Side-chain changes in a nanobody designed against a primase-polymerase-like protein

Target, a primase-polymerase (Primpol)-like protein from Micrococcaceae: MANRTCERCGAGLGFKNQHARFCSVRCRVAAHRAAKRAPRFPAAMTSRRRWVRRETNKRPVTTSGRSASSTNAATWATFDDAAASTAGVGLGFVLGDGIGCFDLDHCLTDGRLEPWAADVLAEIQQPILFAEVSQSGTGVHVFVEAPEGPGAKIRDGRNIEFYSKDRYIAVTGEPFSLPR

Starting nanobody: QVQLQESGGGLVQAGGSLRLSCAASGRTFSDYLMGWFRQAPGKEREFVAAIEGRLLLRKYVDSVKGRFTISRDNSKNTVYLEMNSLKPEDTAVYYCGAEEDSPEWDTERLKGDYWGQGTQVTVSS

Predicted starting complex, target first:
Amino acid sequence: MANRTCERCGAGLGFKNQHARFCSVRCRVAAHRAAKRAPRFPAAMTSRRRWVRRETNKRPVTTSGRSASSTNAATWATFDDAAASTAGVGLGFVLGDGIGCFDLDHCLTDGRLEPWAADVLAEIQQPILFAEVSQSGTGVHVFVEAPEGPGAKIRDGRNIEFYSKDRYIAVTGEPFSLPR
Amino acid sequence: QVQLQESGGGLVQAGGSLRLSCAASGRTFSDYLMGWFRQAPGKEREFVAAIEGRLLLRKYVDSVKGRFTISRDNSKNTVYLEMNSLKPEDTAVYYCGAEEDSPEWDTERLKGDYWGQGTQVTVSS
Repeated sequence: MANRTCERCGAGLGFKNQHARFCSVRCRVAAHRAAKRAPRFPAAMTSRRRWVRRETNKRPVTTSGRSASSTNAATWATFDDAAASTAGVGLGFVLGDGIGCFDLDHCLTDGRLEPWAADVLAEIQQPILFAEVSQSGTGVHVFVEAPEGPGAKIRDGRNIEFYSKDRYIAVTGEPFSLPR
Repeated sequence: QVQLQESGGGLVQAGGSLRLSCAASGRTFSDYLMGWFRQAPGKEREFVAAIEGRLLLRKYVDSVKGRFTISRDNSKNTVYLEMNSLKPEDTAVYYCGAEEDSPEWDTERLKGDYWGQGTQVTVSS
């Protein structure tokens, strides 16, 4: 007898039919609403085995909760495995294999871009895959197609970092609408 | 290893335009943060504009933003400063500077690896 549980609340499904995924209509409706609000990462990212979990302090961990590393692929997982894991509090993506990220820090005030950040976003030359609001709510991550190469930090009154290897991004999946 | 040669300076009337060029010779140009600085008589050298070598992100001093455009052409190993709506206060010797690529750049404060000899820009009123 399979030990099946509700996908929303973990309650046992008992003798419900073998296709049942939820213990109740409430749980099925709640799961449907959560799926509609689920983060939408692009296929270019979700198709790669470069996912980790992360702790509140942004320490990367494996799907089993052990230490992960942005330079040790054995600690990375598929998107599906990382998304299904309950280790840590969220997801991370390890940059590389043609995917890089601009990390603009302190660029949002009350959800609006600072003028300097709008200018920076307009100047990005690389094809943009996805943009999200950072965990703090004051930054933006812009994922792009880029070859692996050295990182860059710009500290001239702006807070801009770029990486395309050997770094992970603690993702939020909270989409940010890029200006025009 | 990198040598920088500015050109394109001259005398122009207020409201006019000039295009400065900085030709770089040497190894990989795209590894370099490139910038323009200017020095008016009796004043300290001041930052004008910079362009980052790999990401092509730009920075301008506020007084030239919207009037000046920095760009680079890797095929010609050259950085440009297109100056429009020139004012008498833009009068200065303009210097091209370069800094080897590093993980942390301050675009307003080149570390001074390489500098050109300067080109005079004079804007008459």

The site comprises the target's helical Val120 and Glu123, strand residues Phe102, Ala152 to Arg155, Ile160 and Phe162, and loop residues Gln125, Gln126, Asp156 and Arg158. Numbering is sequential, not by an antibody scheme. All structures and binding outcomes are computed, and none has been tested experimentally. The starting nanobody, the first running best, cannot be placed reliably on the target.

Round 1. Arg58→Asp (CDR2) with Thr107→Asn (CDR3) versus the running best: the predicted advantage goes to the running best. Neither design docks convincingly, so contacts cannot explain the difference.

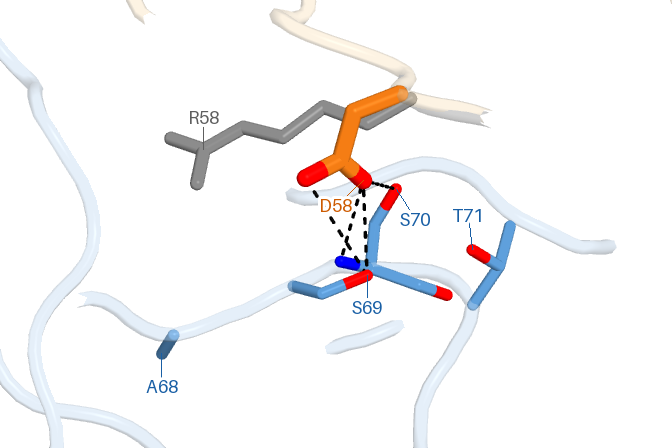
Arg58→Asp near target Ala68 to Thr71, with the old binder laid onto the new pose (old side chain gray, new orange, target blue). Only one of the repeated predictions is pictured each time, with dashes for its possible hydrogen bonds; the text counts only contacts that most of the models share.

Round 2. Of the running best and the Trp105→Val variant (CDR3), the better predicted binder is the variant. A defined pose appears, with Val105 hydrogen-bonding backbone to backbone with target Lys153 and Arg155. The bulky indole may have obstructed this strand pairing. Val105 is carried forward.

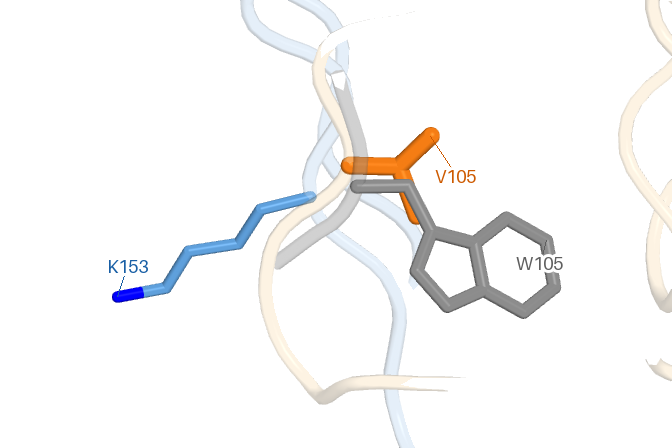
Trp105→Val beside target Lys153.

Round 3. Computationally, the binder carrying Lys59→Asn (CDR2), Pro103→Val and Glu108→His (CDR3) binds less well than the running best. Lys59 lay against target Asp156 and Arg158 and hydrogen-bonded to the Asp156 backbone, Pro103 paired with the Lys153 backbone, and Glu108 grazed Asp156. The variant has no dependable pose, and no single change can be blamed.

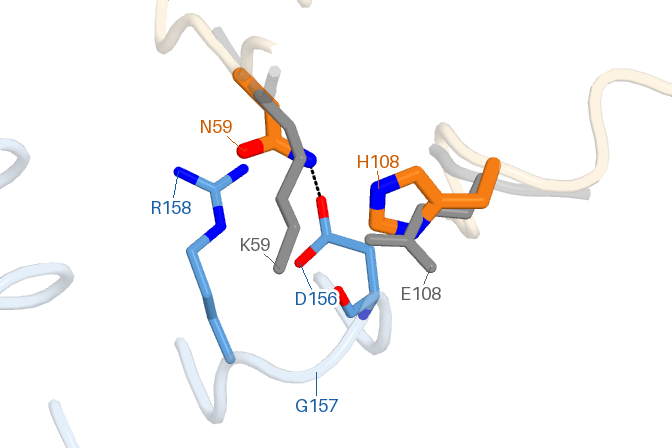
Lys59→Asn and Glu108→His near target Asp156, Gly157 and Arg158.

Round 4. Arg58→Thr with Thr107→Tyr versus the running best: the predicted advantage goes to the variant. Thr58 keeps arginine's backbone hydrogen bonds to target Glu123 and Arg158 and adds a side-chain bond to Glu123. Tyr107 trades threonine's side-chain bond to Asp156 for a backbone one and covers the hydrophobic Ile154. Binder Val105 also reaches Ile154, although Leu57 leaves target Val120. Either change could account for the gain, and both are kept.

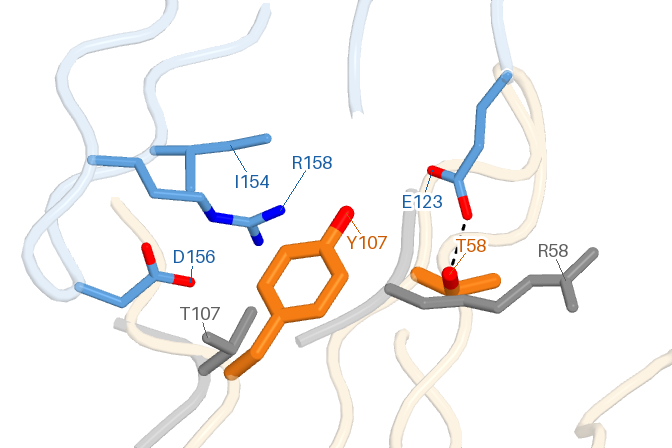
Arg58→Thr and Thr107→Tyr with target Glu123, Ile154, Asp156 and Arg158.

Round 5. Between the running best and the variant with Leu57→Glu (CDR2) and Asp106→Ile (CDR3), the running best is by far the better predicted binder. Leu57 brushed target Phe102, Val120, Glu123 and Ile154, while Asp106 rested against Asp156. The pose becomes uncertain. A carboxylate plausibly suits leucine's largely nonpolar surroundings poorly, but either change may be responsible.

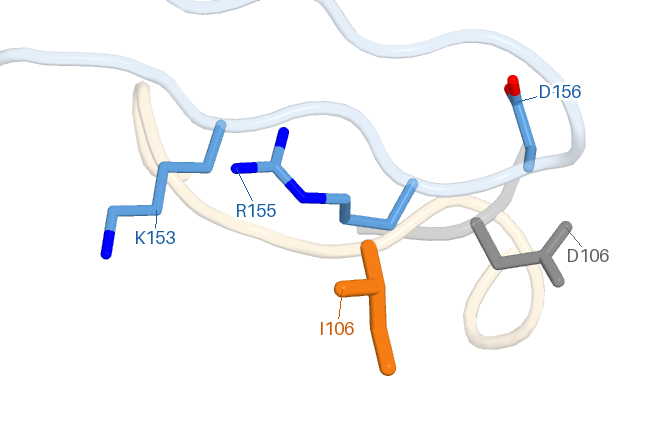
Asp106→Ile near target Lys153, Arg155 and Asp156, with the variant laid onto the earlier design's pose.

Round 6. The binder carrying Leu55→Ile (CDR2), Asp101→Leu and Pro103→Asp (CDR3) is computed to bind more favorably than the running best. Ile55 sits against target Phe102 and Phe162, as leucine did. Position 101 still has no steady contact, and 103 still only skims Lys153. Elsewhere, binder Leu57 settles against Val120, Glu123 and Ile160, while Arg54 loses a hydrogen bond to the target's Pro150 backbone. Better seating of CDR2 may explain the gain. All three changes are retained.

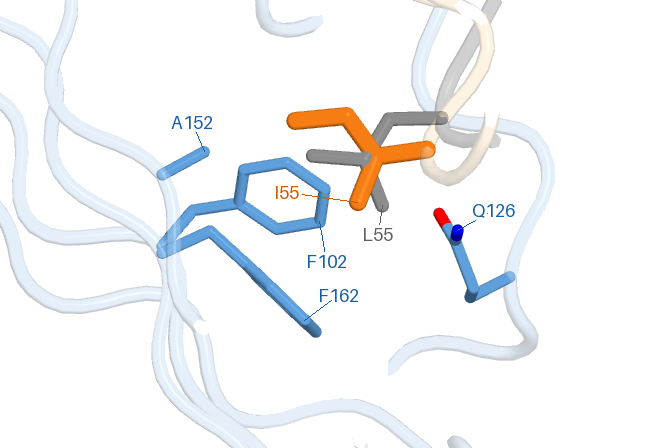
Leu55→Ile among target Phe102, Gln126, Ala152 and Phe162.

Round 7. Glu104→Phe (CDR3) versus the running best: the prediction favors the running best. Glu104 lay against target Lys153 and Arg155, whereas phenylalanine keeps only Arg155, and binder Tyr107 loses its backbone bond to Asp156. An acid probably complements these basic residues better than a ring does.

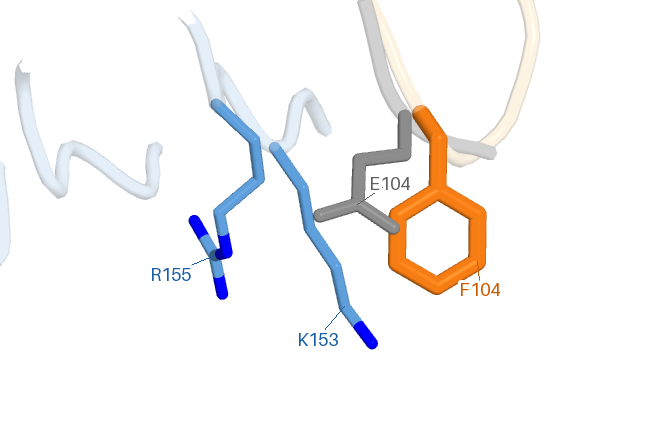
Glu104→Phe beside target Lys153 and Arg155.

Round 8. Of the running best and the variant with Glu52→Asn, Leu56→Ser (CDR2) and Glu104→Phe, the running best is the much stronger predicted binder. Asn52 grazes target Ala152, where glutamate had no steady partner, and position 56 shifts its light contact from Glu123 to Gln125. Phe104 keeps only Lys153. Binder Leu57 leaves Glu123, and binder Lys65 loses a salt bridge to target Asp119. Phe104 is unfavorable alone, and the CDR2 changes may add to the cost.

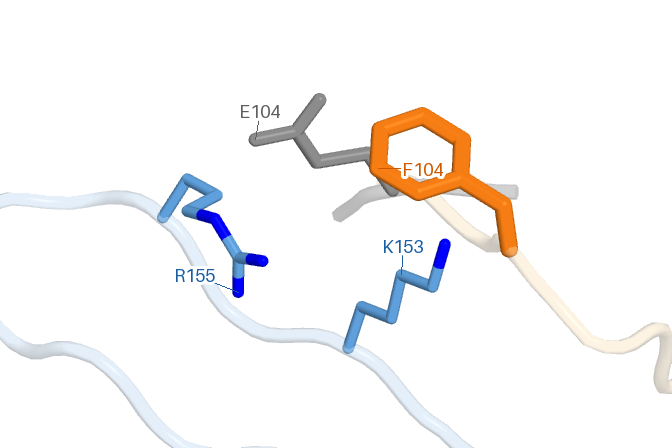
Glu104→Phe with target Lys153 and Arg155.

Round 9. Computationally, the binder carrying Arg54→Phe (CDR2) and Glu108→Asp binds far less well than the running best. Arg54 leaned on target Pro150, and Glu108 had no steady contact. The variant cannot be placed reliably, a loss these sparse contacts do not explain.

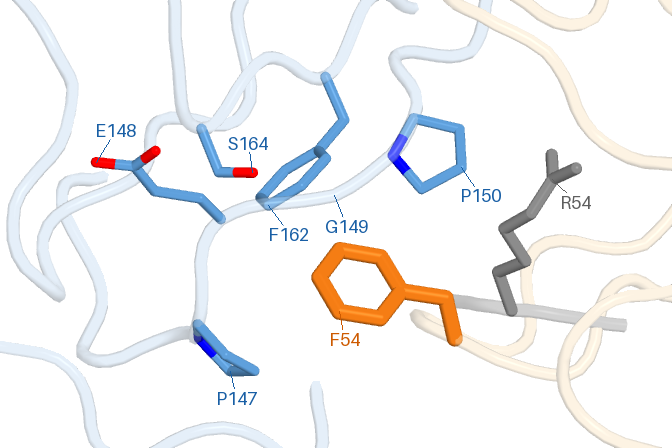
Arg54→Phe near target Pro147 to Pro150, Phe162 and Ser164.

Round 10. Asp103→Gln with Val105→Met versus the running best: the variant has the predicted advantage. Gln103 turns a glancing contact with target Lys153 into a backbone-to-backbone hydrogen bond. Met105 preserves the pairing with Lys153 and Arg155 but gives up valine's contact with Ile154. The extended pairing may be what helps, and both changes are carried forward.

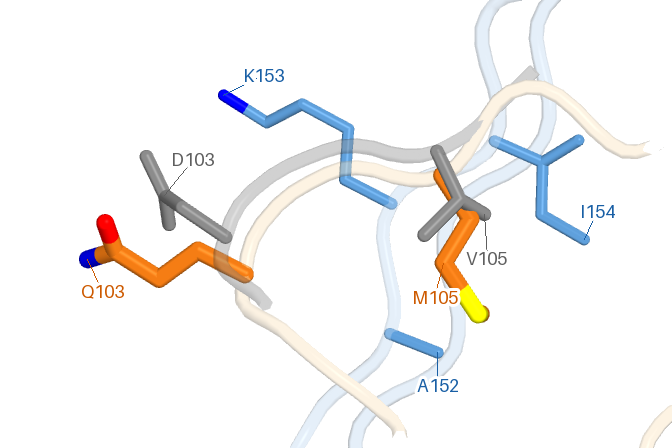
Val105→Met and Asp103→Gln along target Ala152, Lys153 and Ile154.

Round 11. Of the running best and the Asp106→Thr variant, the better predicted binder, by a wide margin, is the running best. Threonine still touches target Asp156, removes the like-charge pairing with it and hydrogen-bonds to the Arg155 backbone. However, binder Tyr107 loses its backbone bond to Asp156. Asp106 may hold the loop in a shape worth more than the apparent repulsion costs.

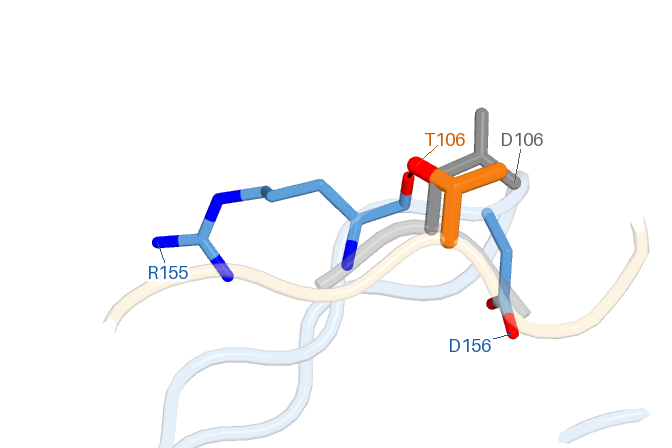
Asp106→Thr beside target Arg155 and Asp156.

Round 12. The binder carrying Glu104→Phe, Met105→Val and Glu108→Asp is computed to bind much less favorably than the running best. Phe104 keeps contact with target Lys153 and Arg155, but Val105 loses the backbone pairing and merely brushes Lys153. Position 108 loses its faint contact with Asp156, and binder Tyr107 its backbone bond there. Valine supported the pairing earlier, so the combination is the likelier cause.

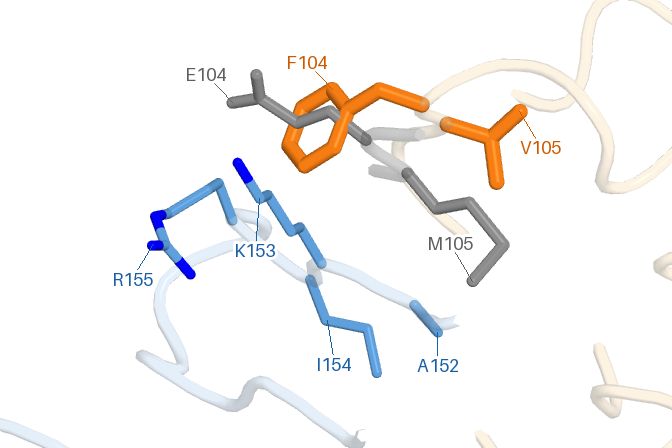
Met105→Val and Glu104→Phe along target Ala152 to Arg155.

Round 13. Thr58→Leu, Lys59→Trp and Tyr107→Glu versus the running best: a large predicted advantage to the running best. The changes remove the hydroxyl bonded to target Glu123, the amine salt-bridged to Asp156 and the ring covering Ile154. No reliable pose remains, and any of these losses could contribute.

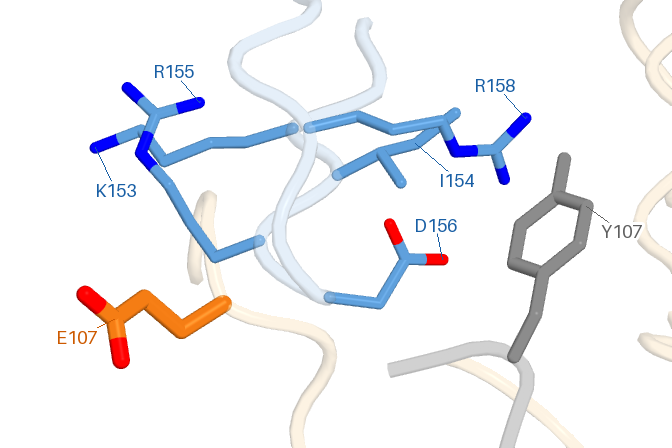
Tyr107→Glu near target Lys153 to Asp156 and Arg158, with the variant laid onto the earlier design's pose.

Round 14. Between the running best and the variant with Leu56→Pro, Leu57→Met and Thr58→Glu, the running best is predicted to bind far better. Leu56 touched target Gln125, Leu57 nestled among Phe102, Val120, Glu123 and Ile160, and Thr58 bonded to Glu123 and Arg158. The variant does not dock convincingly. Proline may distort CDR2, and glutamate may repel Glu123.

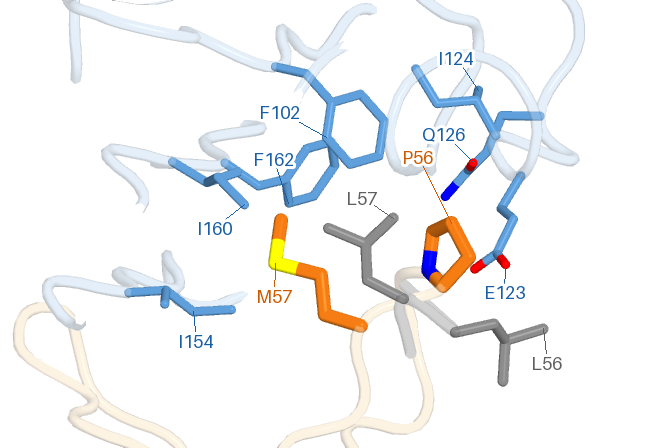
Leu57→Met and Leu56→Pro near target Phe102, Glu123, Ile154, Ile160 and Phe162.

Round 15. Computationally, the binder carrying Arg54→Thr, Ser102→Gly (CDR3) and Tyr107→Phe binds more favorably than the running best. Position 54 exchanges target Pro150 for a light touch on Gln126, and Gly102 drops serine's faint contact with Gly151. Phe107 keeps the Ile154 contact and the Asp156 backbone bond, so the hydroxyl seems dispensable. Binder Met105 gains Ile154, while Gln103 loses its bond to Lys153. Fuller burial of Ile154 may explain the gain. All three changes are kept.

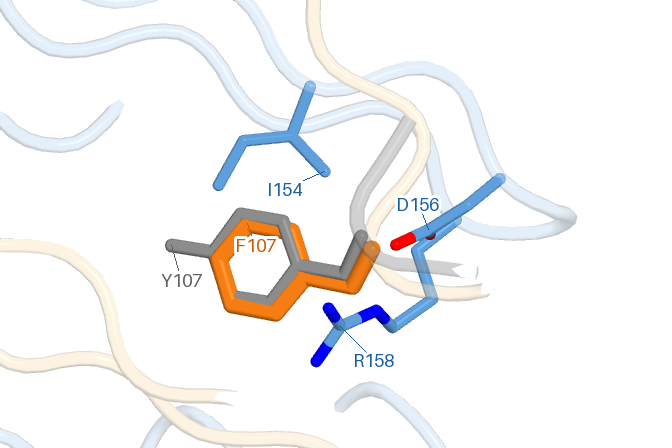
Tyr107→Phe with target Ile154, Asp156 and Arg158.

Round 16. Lys59→His versus the running best: the prediction strongly favors the running best. Lys59 formed a salt bridge and a hydrogen bond with target Asp156, despite the like charge of nearby Arg158. With histidine, the pose is no longer dependable. Its shorter, mostly neutral side chain probably cannot replace those interactions.

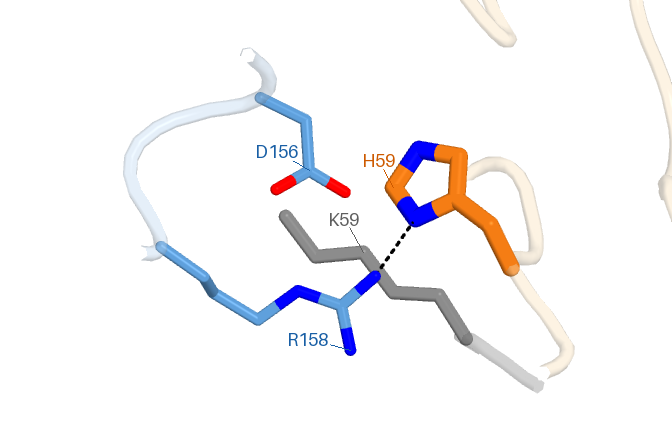
Lys59→His near target Asp156 and Arg158.

The best design overall is the round 15 variant, which has a confidently modelled interface and is predicted to bind far better than the start.

Final nanobody: QVQLQESGGGLVQAGGSLRLSCAASGRTFSDYLMGWFRQAPGKEREFVAAIEGTILLTKYVDSVKGRFTISRDNSKNTVYLEMNSLKPEDTAVYYCGAEELGQEMDFERLKGDYWGQGTQVTVSS

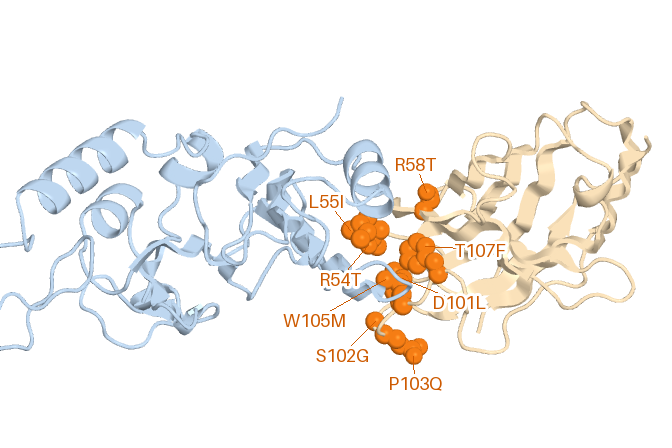
The final complex, with the target pale blue, the binder pale orange and side chains that differ from the start as orange spheres.

The predictions favor an interface shared by two loops. In CDR2, they favor aliphatic residues at 55 to 57: Ile55 against target Phe102 and Phe162, Leu56 against Gln125, and Leu57 against Phe102, Val120 and Ile160. Position 58 suits a small hydroxyl for target Glu123, and 59 a long, positive lysine for Asp156.

In CDR3, they favor an acid at 104, which in the final model salt-bridges target Lys153. Position 105 suits methionine or valine, with its backbone paired to Lys153 and Arg155. Aspartate is preferred at 106, and at 107 an aromatic residue that covers target Ile154 while its backbone bonds to Asp156.

The clearest things to avoid, each tested alone, are tryptophan at 105, phenylalanine at 104, threonine at 106 and histidine at 59. Acids at 57, 58 or 107 and proline at 56 also fare poorly, though they appear only alongside other changes. Nearby like charges are not sufficient reason to replace a residue here, since the predictions favor keeping both Lys59 and Asp106.